The target was the copper chaperone PCu(A)C from Shewanella.

Target sequence: MKGRFCLFVLLCSWFAVAQASELMVHDAWIRGMPPTSRVVPVYLSLHNPSDKPLVLKAITSPRGVVELHQTLMENEVMRMQGVEAIQIPPHGMVKLAPGGYHGMMSDFKTGVPALGEEVALTLTLADGETLSVMAKVTAQGEAHDHSMHH

Starting minibinder sequence: MKEEELKIDLEKIEYLVKNKDGNMKELAKLINKLIEEYPDVSPKQVEKLIELINNRAIKTKDEKIFMGYMAAILALFKKLDKLIEEKRKQQ

Modelled complex:
């Protein structure tokens, strides 16, 4: 009589499923531009509290097409260059801000986003995870005292 | 003296933007000089430049030239935000 015993160790793997994405998004905003403009800049701050690098591959919006860009300095001359991804190091922060990385939204669905409008953004990471945030259209970078004090 | 130099450099920038040429490297150098060497440029002067460059950018079909105008606009927005923040501190 052979024991058929071996069986059911089905639960040996209790799925220590490591959560891959803990990317945090802060201070998302769009700089308001005149209604005749072809693009608007998209800004936000990215914080990676995890122990592994995260990679932002895309920002999308129903309001228009967003491309990622980087401002470069070449012999004290600024220029812009499209980028395929933005790396966020472990425990690091990357700002999409004037003079650095930024989004550029074009091909607007219903015209240039208006001052005070809230625009939905979806961030897609290289691992397929997504985050949704709302960006407010403002005339200039707000002092974020309210968000820091809240 | 510095105020006269600022006026001259602003006029050079305006000339480059208003005249139909693709001197993006020269424009970018003058914008960088404005940002770095004139901490007291007024917000209204910066806003005027942003508007002027944007009016030119929307008419530009060459993507590299357009992106050059946008780089200048973004750099000027950064300067403008700093100037406005400095005014708030003085109150």

All structures and effects on binding below are a prediction model's plausible guesses, not measurements.

In round 1, the p.Ala72Asn variant was predicted to be a stronger binder than the starting design and became the current lead. Ala72, on binder helix 4, had no steady target contact, whereas the longer asparagine just reached target Met78. That light touch may have helped, although binder Asp81 also lost its hydrogen bond to the backbone of target Gly141.

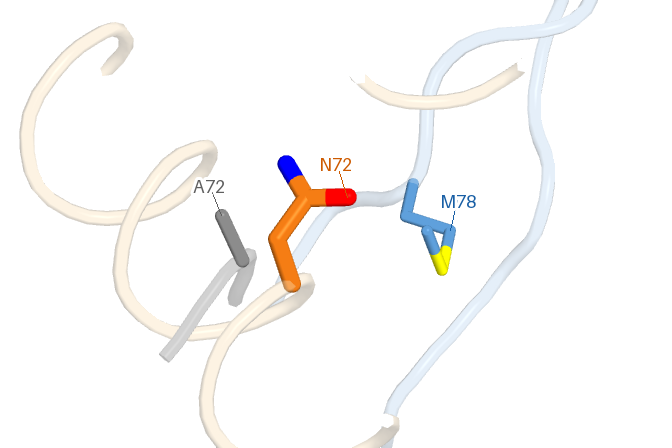
Close-up of p.Ala72Asn with target Met78, showing the old side chain in gray, the new one in orange and the target in blue. Throughout, dashed lines are the polar contacts of just the one model drawn; a bond that most other predictions lack is treated as absent in the text.

Following p.Ile31Thr + p.Phe66Val + p.Asp81Glu in round 2, predicted affinity fell sharply. In the current lead, Ile31 on helix 2 lay against target Met78, while on helix 4 Phe66 covered target Arg38 and Val39, and Asp81 formed a salt bridge with target Arg31. The variant could not be placed reliably. Shrinking two hydrophobic side chains may have removed useful packing, but no substitution was tested separately.

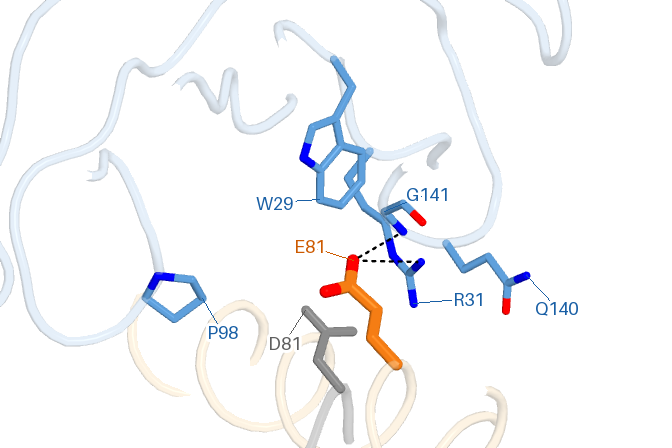
Close-up of p.Asp81Glu with target Trp29, Arg31 and Gln140.

Round 3 flagged p.Phe77Leu + p.Asp81Gly for a large predicted loss of affinity. Phe77, on binder helix 4, had rested against target Arg31, Met33 and Gln140, one turn from the Asp81 salt bridge. No trustworthy complex emerged. Leucine offers no flat ring and glycine no charge, so the pair probably undermined both ways of holding target Arg31.

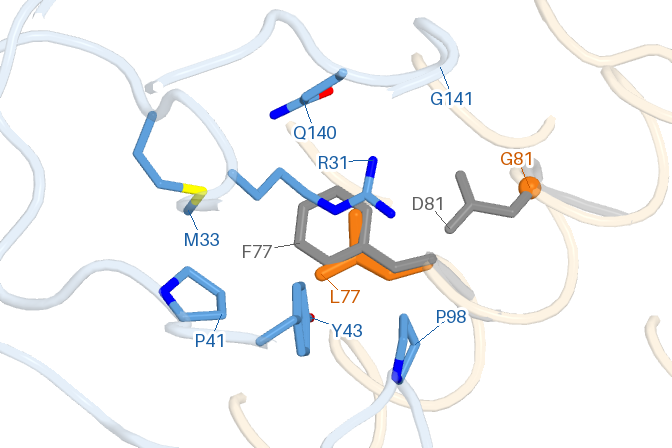
The p.Phe77Leu + p.Asp81Gly variant laid onto the earlier design's pose, with target Arg31, Met33 and Gln140.

All told, the p.Asn54Trp + p.Phe77Tyr + p.Ile84Lys variant of round 4 was modelled as binding far more weakly. Binder Asn54, on helix 3, had hydrogen-bonded to target Ser37, and binder Ile84 had grazed target Gly141. The substitutions added bulk, a ring hydroxyl and a positive charge, respectively, but with the variant's placement uncertain, the cause remained open.

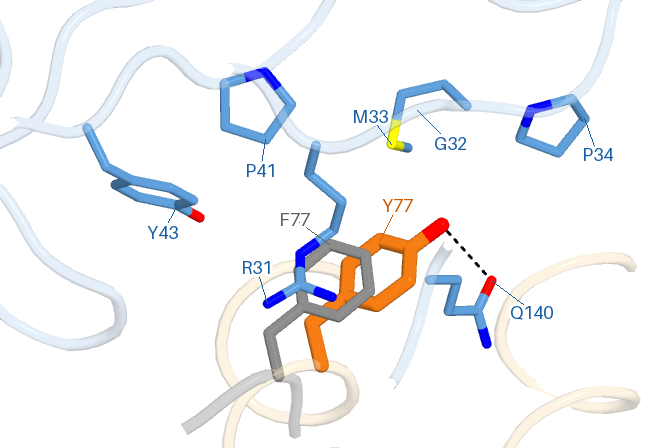
Close-up of p.Phe77Tyr with target Arg31, Met33 and Gln140.

In round 5, p.Ala57Trp + p.Ala71Ser + p.Lys78Tyr was expected to lose a great deal of affinity. The binder's Ala57 had made a backbone hydrogen bond to target Arg38, its Ala71 had sat against target Met78 and Arg79, and its Lys78 had leaned on target Pro98. The variant had no dependable binding position, perhaps because several separate patches were disturbed at once.

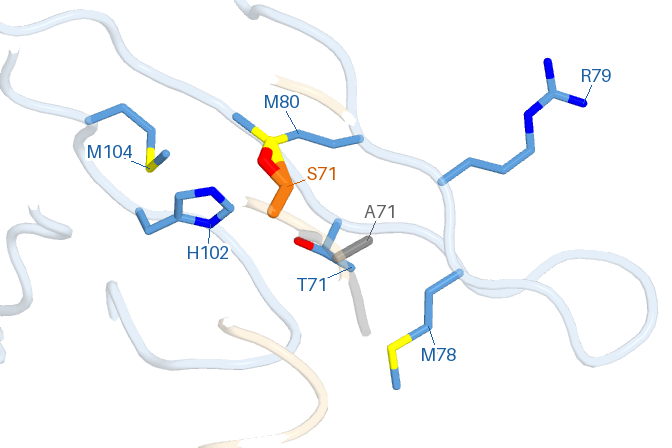
Close-up of p.Ala71Ser with target Met78, Arg79 and Met80.

The p.Asn54His variant of round 6 was computed to be a weaker binder than the current lead. Histidine kept the hydrogen bond to target Ser37 and added packing against it and Pro34, while binder Ile84 met target Gln140. However, binder Ala57 lost its backbone hydrogen bond to target Arg38, and binder Ile58 left target Thr36. With these neighbours, the ring may have worsened the fit of helix 3 along the target loop.

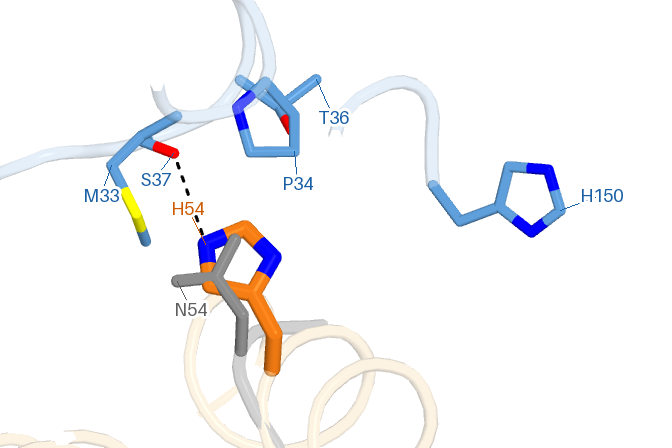
Close-up of p.Asn54His with target Pro34, Thr36 and Ser37.

After p.Ala57Tyr + p.Ile58Tyr + p.Phe66Trp in round 7, modelled affinity dropped far below that of the current lead. Both new tyrosines made hydrogen bonds with target Arg38, each involving backbone atoms, and the tryptophan covered target Arg38 and Val39 as phenylalanine had. Packing at binder position 58 narrowed from target Thr36, Ser37 and Arg38 to Thr36 alone. The contacts hardly explained so large a drop, though crowding by three big rings was a possibility.

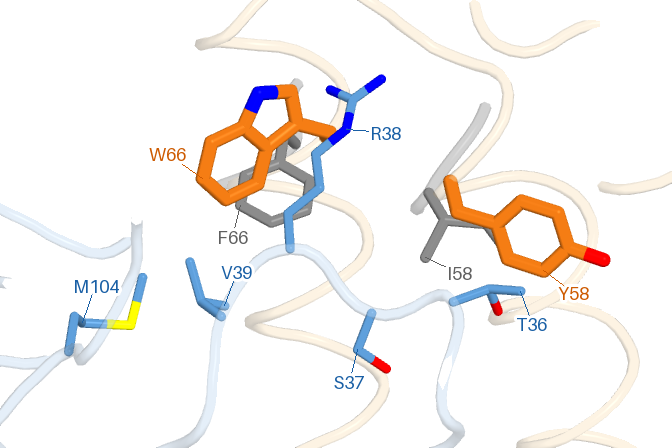
Close-up of p.Ile58Tyr + p.Phe66Trp with target Thr36, Arg38 and Val39.

Round 8 flagged p.Asn54His + p.Ile58Val + p.Gly68Asn for a predicted affinity gain, and all three entered the current lead. His54 lay against target Met33, Pro34 and Ser37, the smaller Val58 only brushed target Thr36 and Arg38, and Asn68 reached target Val77, where glycine had merely skimmed Met78. On binder helix 2, Lys25 moved from target Val77 to Glu76, and Ala28 picked up target Met73. The hydrogen bond from binder Ala57 was again lost, so it was apparently dispensable. Since histidine alone had fared worse, one or both companion substitutions presumably made the difference.

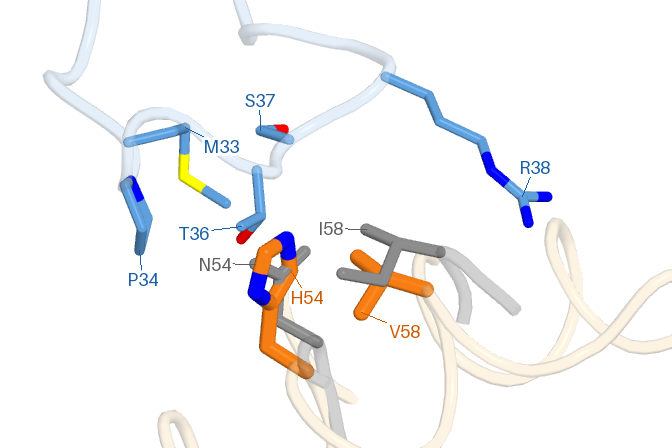
Close-up of p.Asn54His + p.Ile58Val with target Met33, Pro34, Thr36, Ser37 and Arg38.

Overall, the p.Val58Ala + p.Arg88Ser variant of round 9 was predicted to bind much more weakly. Alanine gave up valine's light contact with target Thr36 and Arg38, while binder position 88, near the end of helix 4, had no steady contact before or after. Position 58 may need enough bulk to reach the loop, but so small a contact change left the size of the loss unexplained.

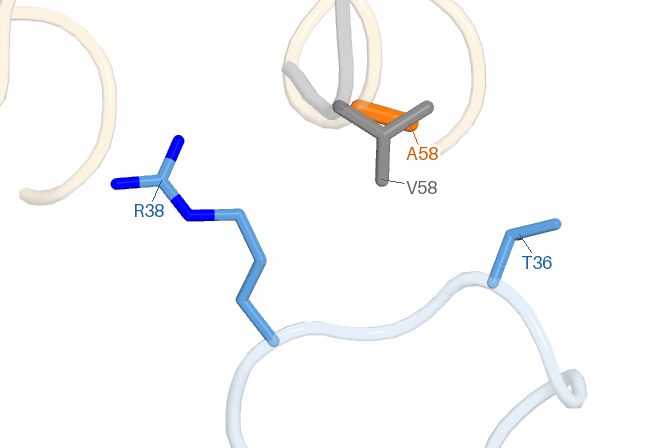
Close-up of p.Val58Ala with target Thr36 and Arg38.

In round 10, p.Leu10Glu + p.Ala28Ser was expected to keep roughly the affinity of the current lead, and it was not carried forward. Position 10, on binder helix 1, engaged the target in neither form. Ser28 retained alanine's contact with target Val77 and exchanged Met73 for Met78, hydrogen-bonding to the latter's backbone. The new bond may have only offset the lost packing and the cost of taking a hydroxyl out of water.

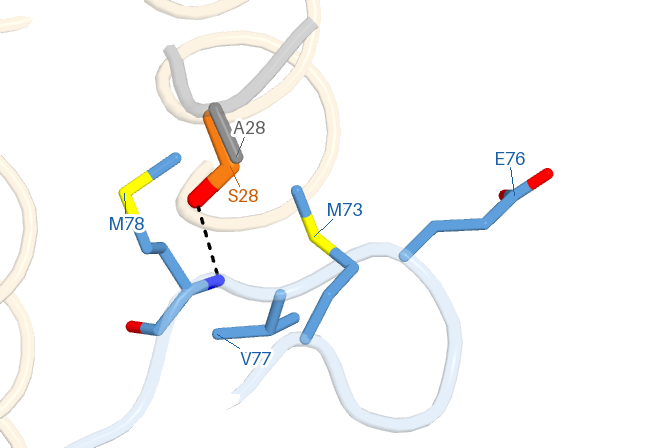
Close-up of p.Ala28Ser with target Met73, Val77 and Met78.

The p.Asn23Gly + p.Leu74Asn variant of round 11 was modelled as a stronger binder than the current lead and replaced it. Binder Leu74, on helix 4, had nestled against target Pro41, Met80 and His102. Asparagine stayed against Met80 and hydrogen-bonded to target Thr71 and His102, suggesting that this partly polar site suited an amide. Binder loop position 23 had no lasting target contact either way, though an indirect contribution from glycine could not be excluded.

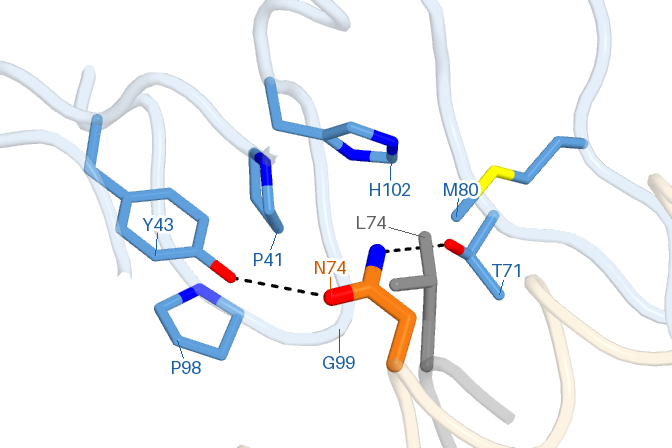
Close-up of p.Leu74Asn with target Pro41, Thr71, Met80 and His102.

Following p.Met24Trp + p.His54Phe in round 12, computed affinity decreased steeply. Tryptophan lost methionine's contact with target Val77, and binder Lys25, Ala28 and Ile31 parted from target Glu76, Met73 and Met78, respectively. Phenylalanine covered target Met33, Pro34 and Ser37 but could not reproduce the current lead's hydrogen bond from His54 to that serine. Both losses plausibly mattered, despite a new hydrogen bond from binder Asn68 to the backbone of target Met78.

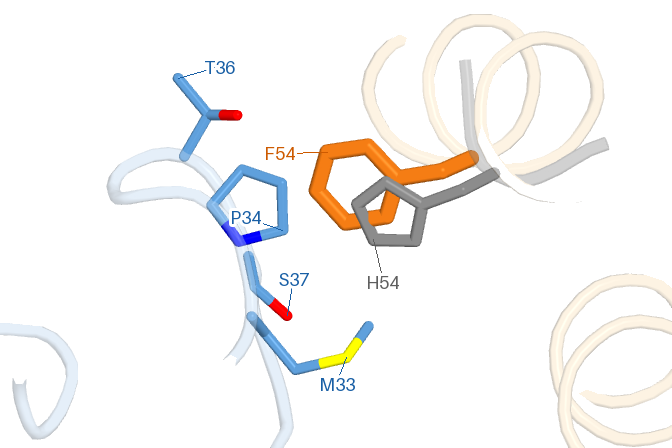
Close-up of p.His54Phe with target Met33, Pro34 and Ser37.

Round 13 flagged p.His54Met + p.Phe77Glu for a large loss of predicted affinity. The pair removed both the histidine that bonded to target Ser37 and the ring that lay among target Arg31, Met33, Pro98 and Gln140. The variant found no convincing position on the target, possibly because two neighbouring anchors went together.

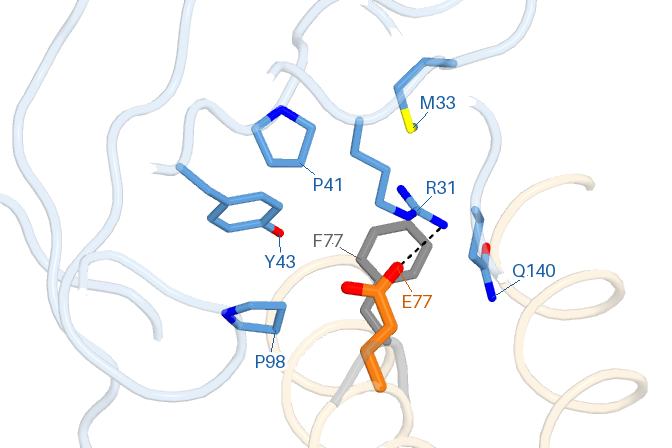
Close-up of p.Phe77Glu with target Arg31, Met33, Pro98 and Gln140.

Taken together, p.Asn32Tyr + p.Phe77Ile + p.Asp81Leu in round 14 gave far weaker modelled binding. Binder Tyr32 settled on target Met73, which asparagine had only grazed. Ile77 kept target Arg31 and Pro98 but no longer reached Met33 or Gln140, and Leu81 traded the salt bridge with target Arg31 for contact with Trp29 and Pro98. The new hydrophobic contacts seemed a poor replacement for the ring and the charge pair.

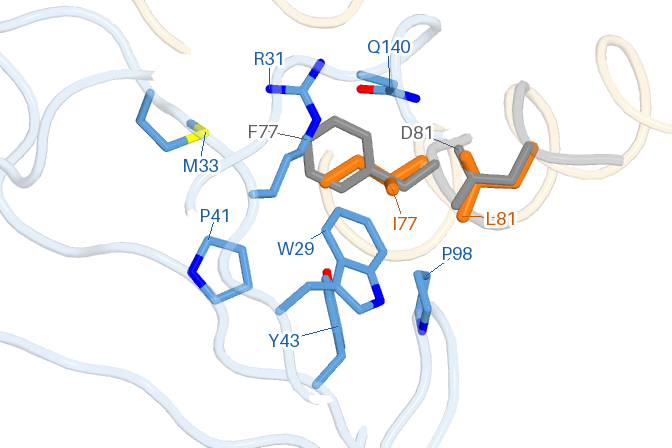
Close-up of p.Phe77Ile + p.Asp81Leu with target Trp29, Arg31, Met33 and Pro98.

In round 15, p.Asn68Phe + p.Arg88Asp was expected to lose affinity. Phenylalanine met target Val77 as asparagine had, and the aspartate made glancing contact with target His144. Meanwhile, binder Met24, Lys25 and Ala28 lost their respective contacts with target Val77, Glu76 and Met73. The larger ring may have pushed this stretch of the target away from helix 2.

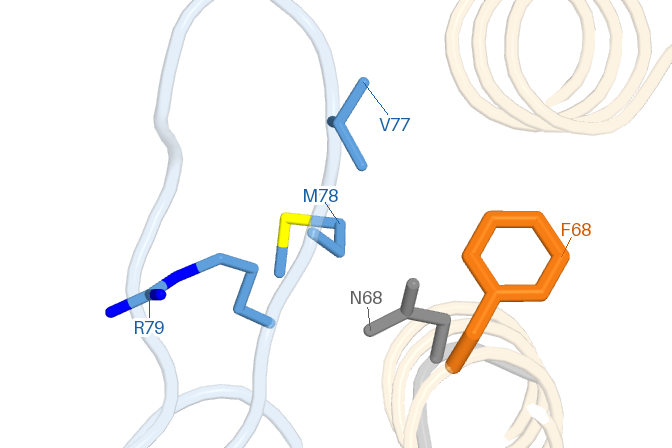
Close-up of p.Asn68Phe with target Val77, Met78 and Arg79.

The p.Ala28Gly + p.Phe66Met + p.Arg88Leu variant of round 16 was about level with the current lead in predicted binding and was not kept. Glycine only skimmed target Met73, Glu76 and Met78, methionine held target Arg38 but not Val39, and leucine found no steady partner. Binder Asn68 left target Val77, while binder Ile84 gained target Gln140. Thinner packing at positions 28 and 66 thus appeared tolerable, at least in this combination.

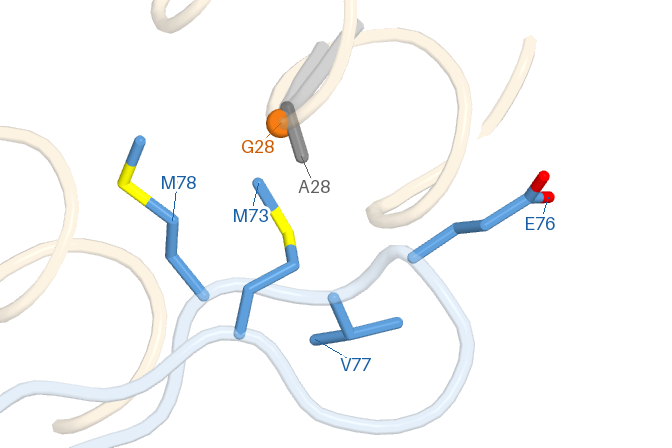
Close-up of p.Ala28Gly with target Met73, Glu76, Val77 and Met78.

With p.Met70Val + p.Asn72Trp + p.Asp81Glu in round 17, predicted affinity fell heavily. On binder helix 4, Met70 had touched target Val39 and Met80, Asn72 had rested on target Met78, and Asp81 had paired with target Arg31. The new complex was too uncertain to read. Glutamate at position 81 had also accompanied the large loss in round 2, but the shorter valine or the bulky tryptophan could equally have been responsible here.

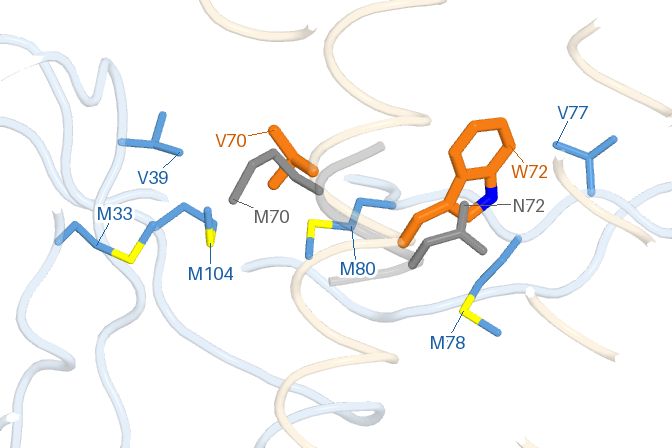
Close-up of p.Met70Val + p.Asn72Trp with target Val39, Met78 and Met80.

All told, the p.Phe77Glu variant of round 18 was computed to bind more weakly, so the current lead stood. Glutamate stayed against target Arg31 and formed a salt bridge with it, but gave up Met33, Pro98 and Gln140. Binder Ile31 and Asn68 also lost contact with target Met78 and Val77, respectively. This single substitution suggested that the ring's broad packing was worth more than an extra charge pair.

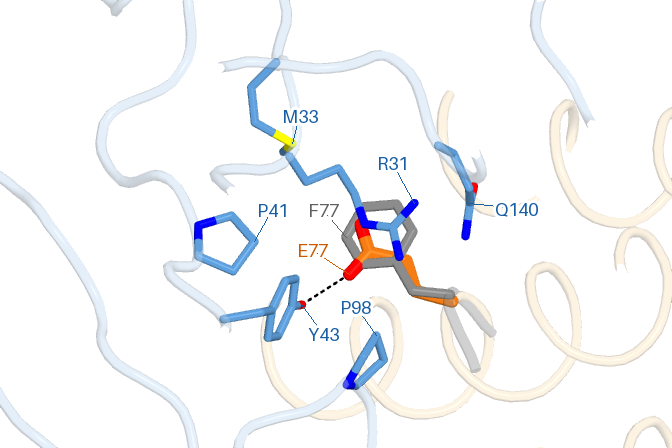
Close-up of p.Phe77Glu with target Arg31, Met33, Pro41, Tyr43, Pro98 and Gln140.

The best design was the one from round 11, carrying p.Asn23Gly + p.Asn54His + p.Ile58Val + p.Gly68Asn + p.Ala72Asn + p.Leu74Asn. It was predicted to bind far better than the starting design, and its interface was modelled with confidence.

Final sequence: MKEEELKIDLEKIEYLVKNKDGGMKELAKLINKLIEEYPDVSPKQVEKLIELIHNRAVKTKDEKIFMNYMANINALFKKLDKLIEEKRKQQ

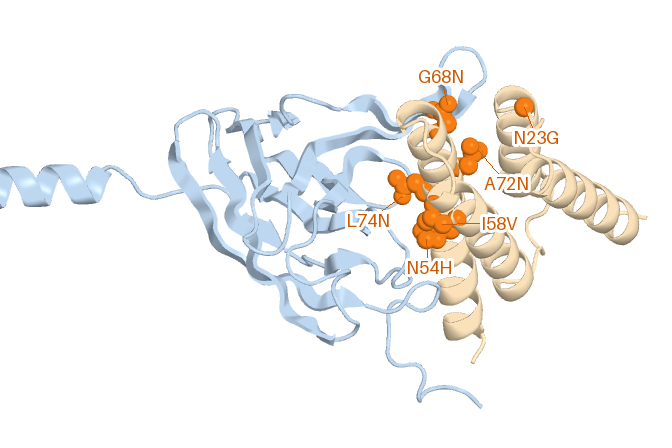
The whole final complex, with the target in pale blue, the binder in pale orange and the side chains that differ from the start as orange spheres.

The predictions favored a binder whose helix 4 carried most of the interface. Its best-supported anchor was Phe77, spread across target Arg31, Met33, Pro98 and Gln140, with Asp81 pairing with the same arginine. Along that helix, the favored side chains were modest amides: Asn74 for hydrogen bonds to target Thr71 and His102, Asn72 against target Met78, and Asn68 against target Val77. Of these, only Asn72 was tested alone. Binder Met67, Met70, Ala71 and Ala75 supplied nonpolar packing around target Met78 and Met80.

At the target loop from Pro34 to Val39, the predictions favored a hydrogen-bonding His54, though only in a binder that also had Val58 and Asn68. Binder Thr60, Glu63 and a sizeable hydrophobic side chain at position 66 held target Arg38. Helix 2 was best kept against target Met73 to Met78, with Met24 in place and a small residue at binder position 28.

The predictions went against every variant that replaced binder Phe77 or Asp81, and against the one that trimmed position 58 to alanine. They also went against every variant that introduced tryptophan, tyrosine or phenylalanine. Most of those substitutions came in groups, so they are best read as combinations to avoid.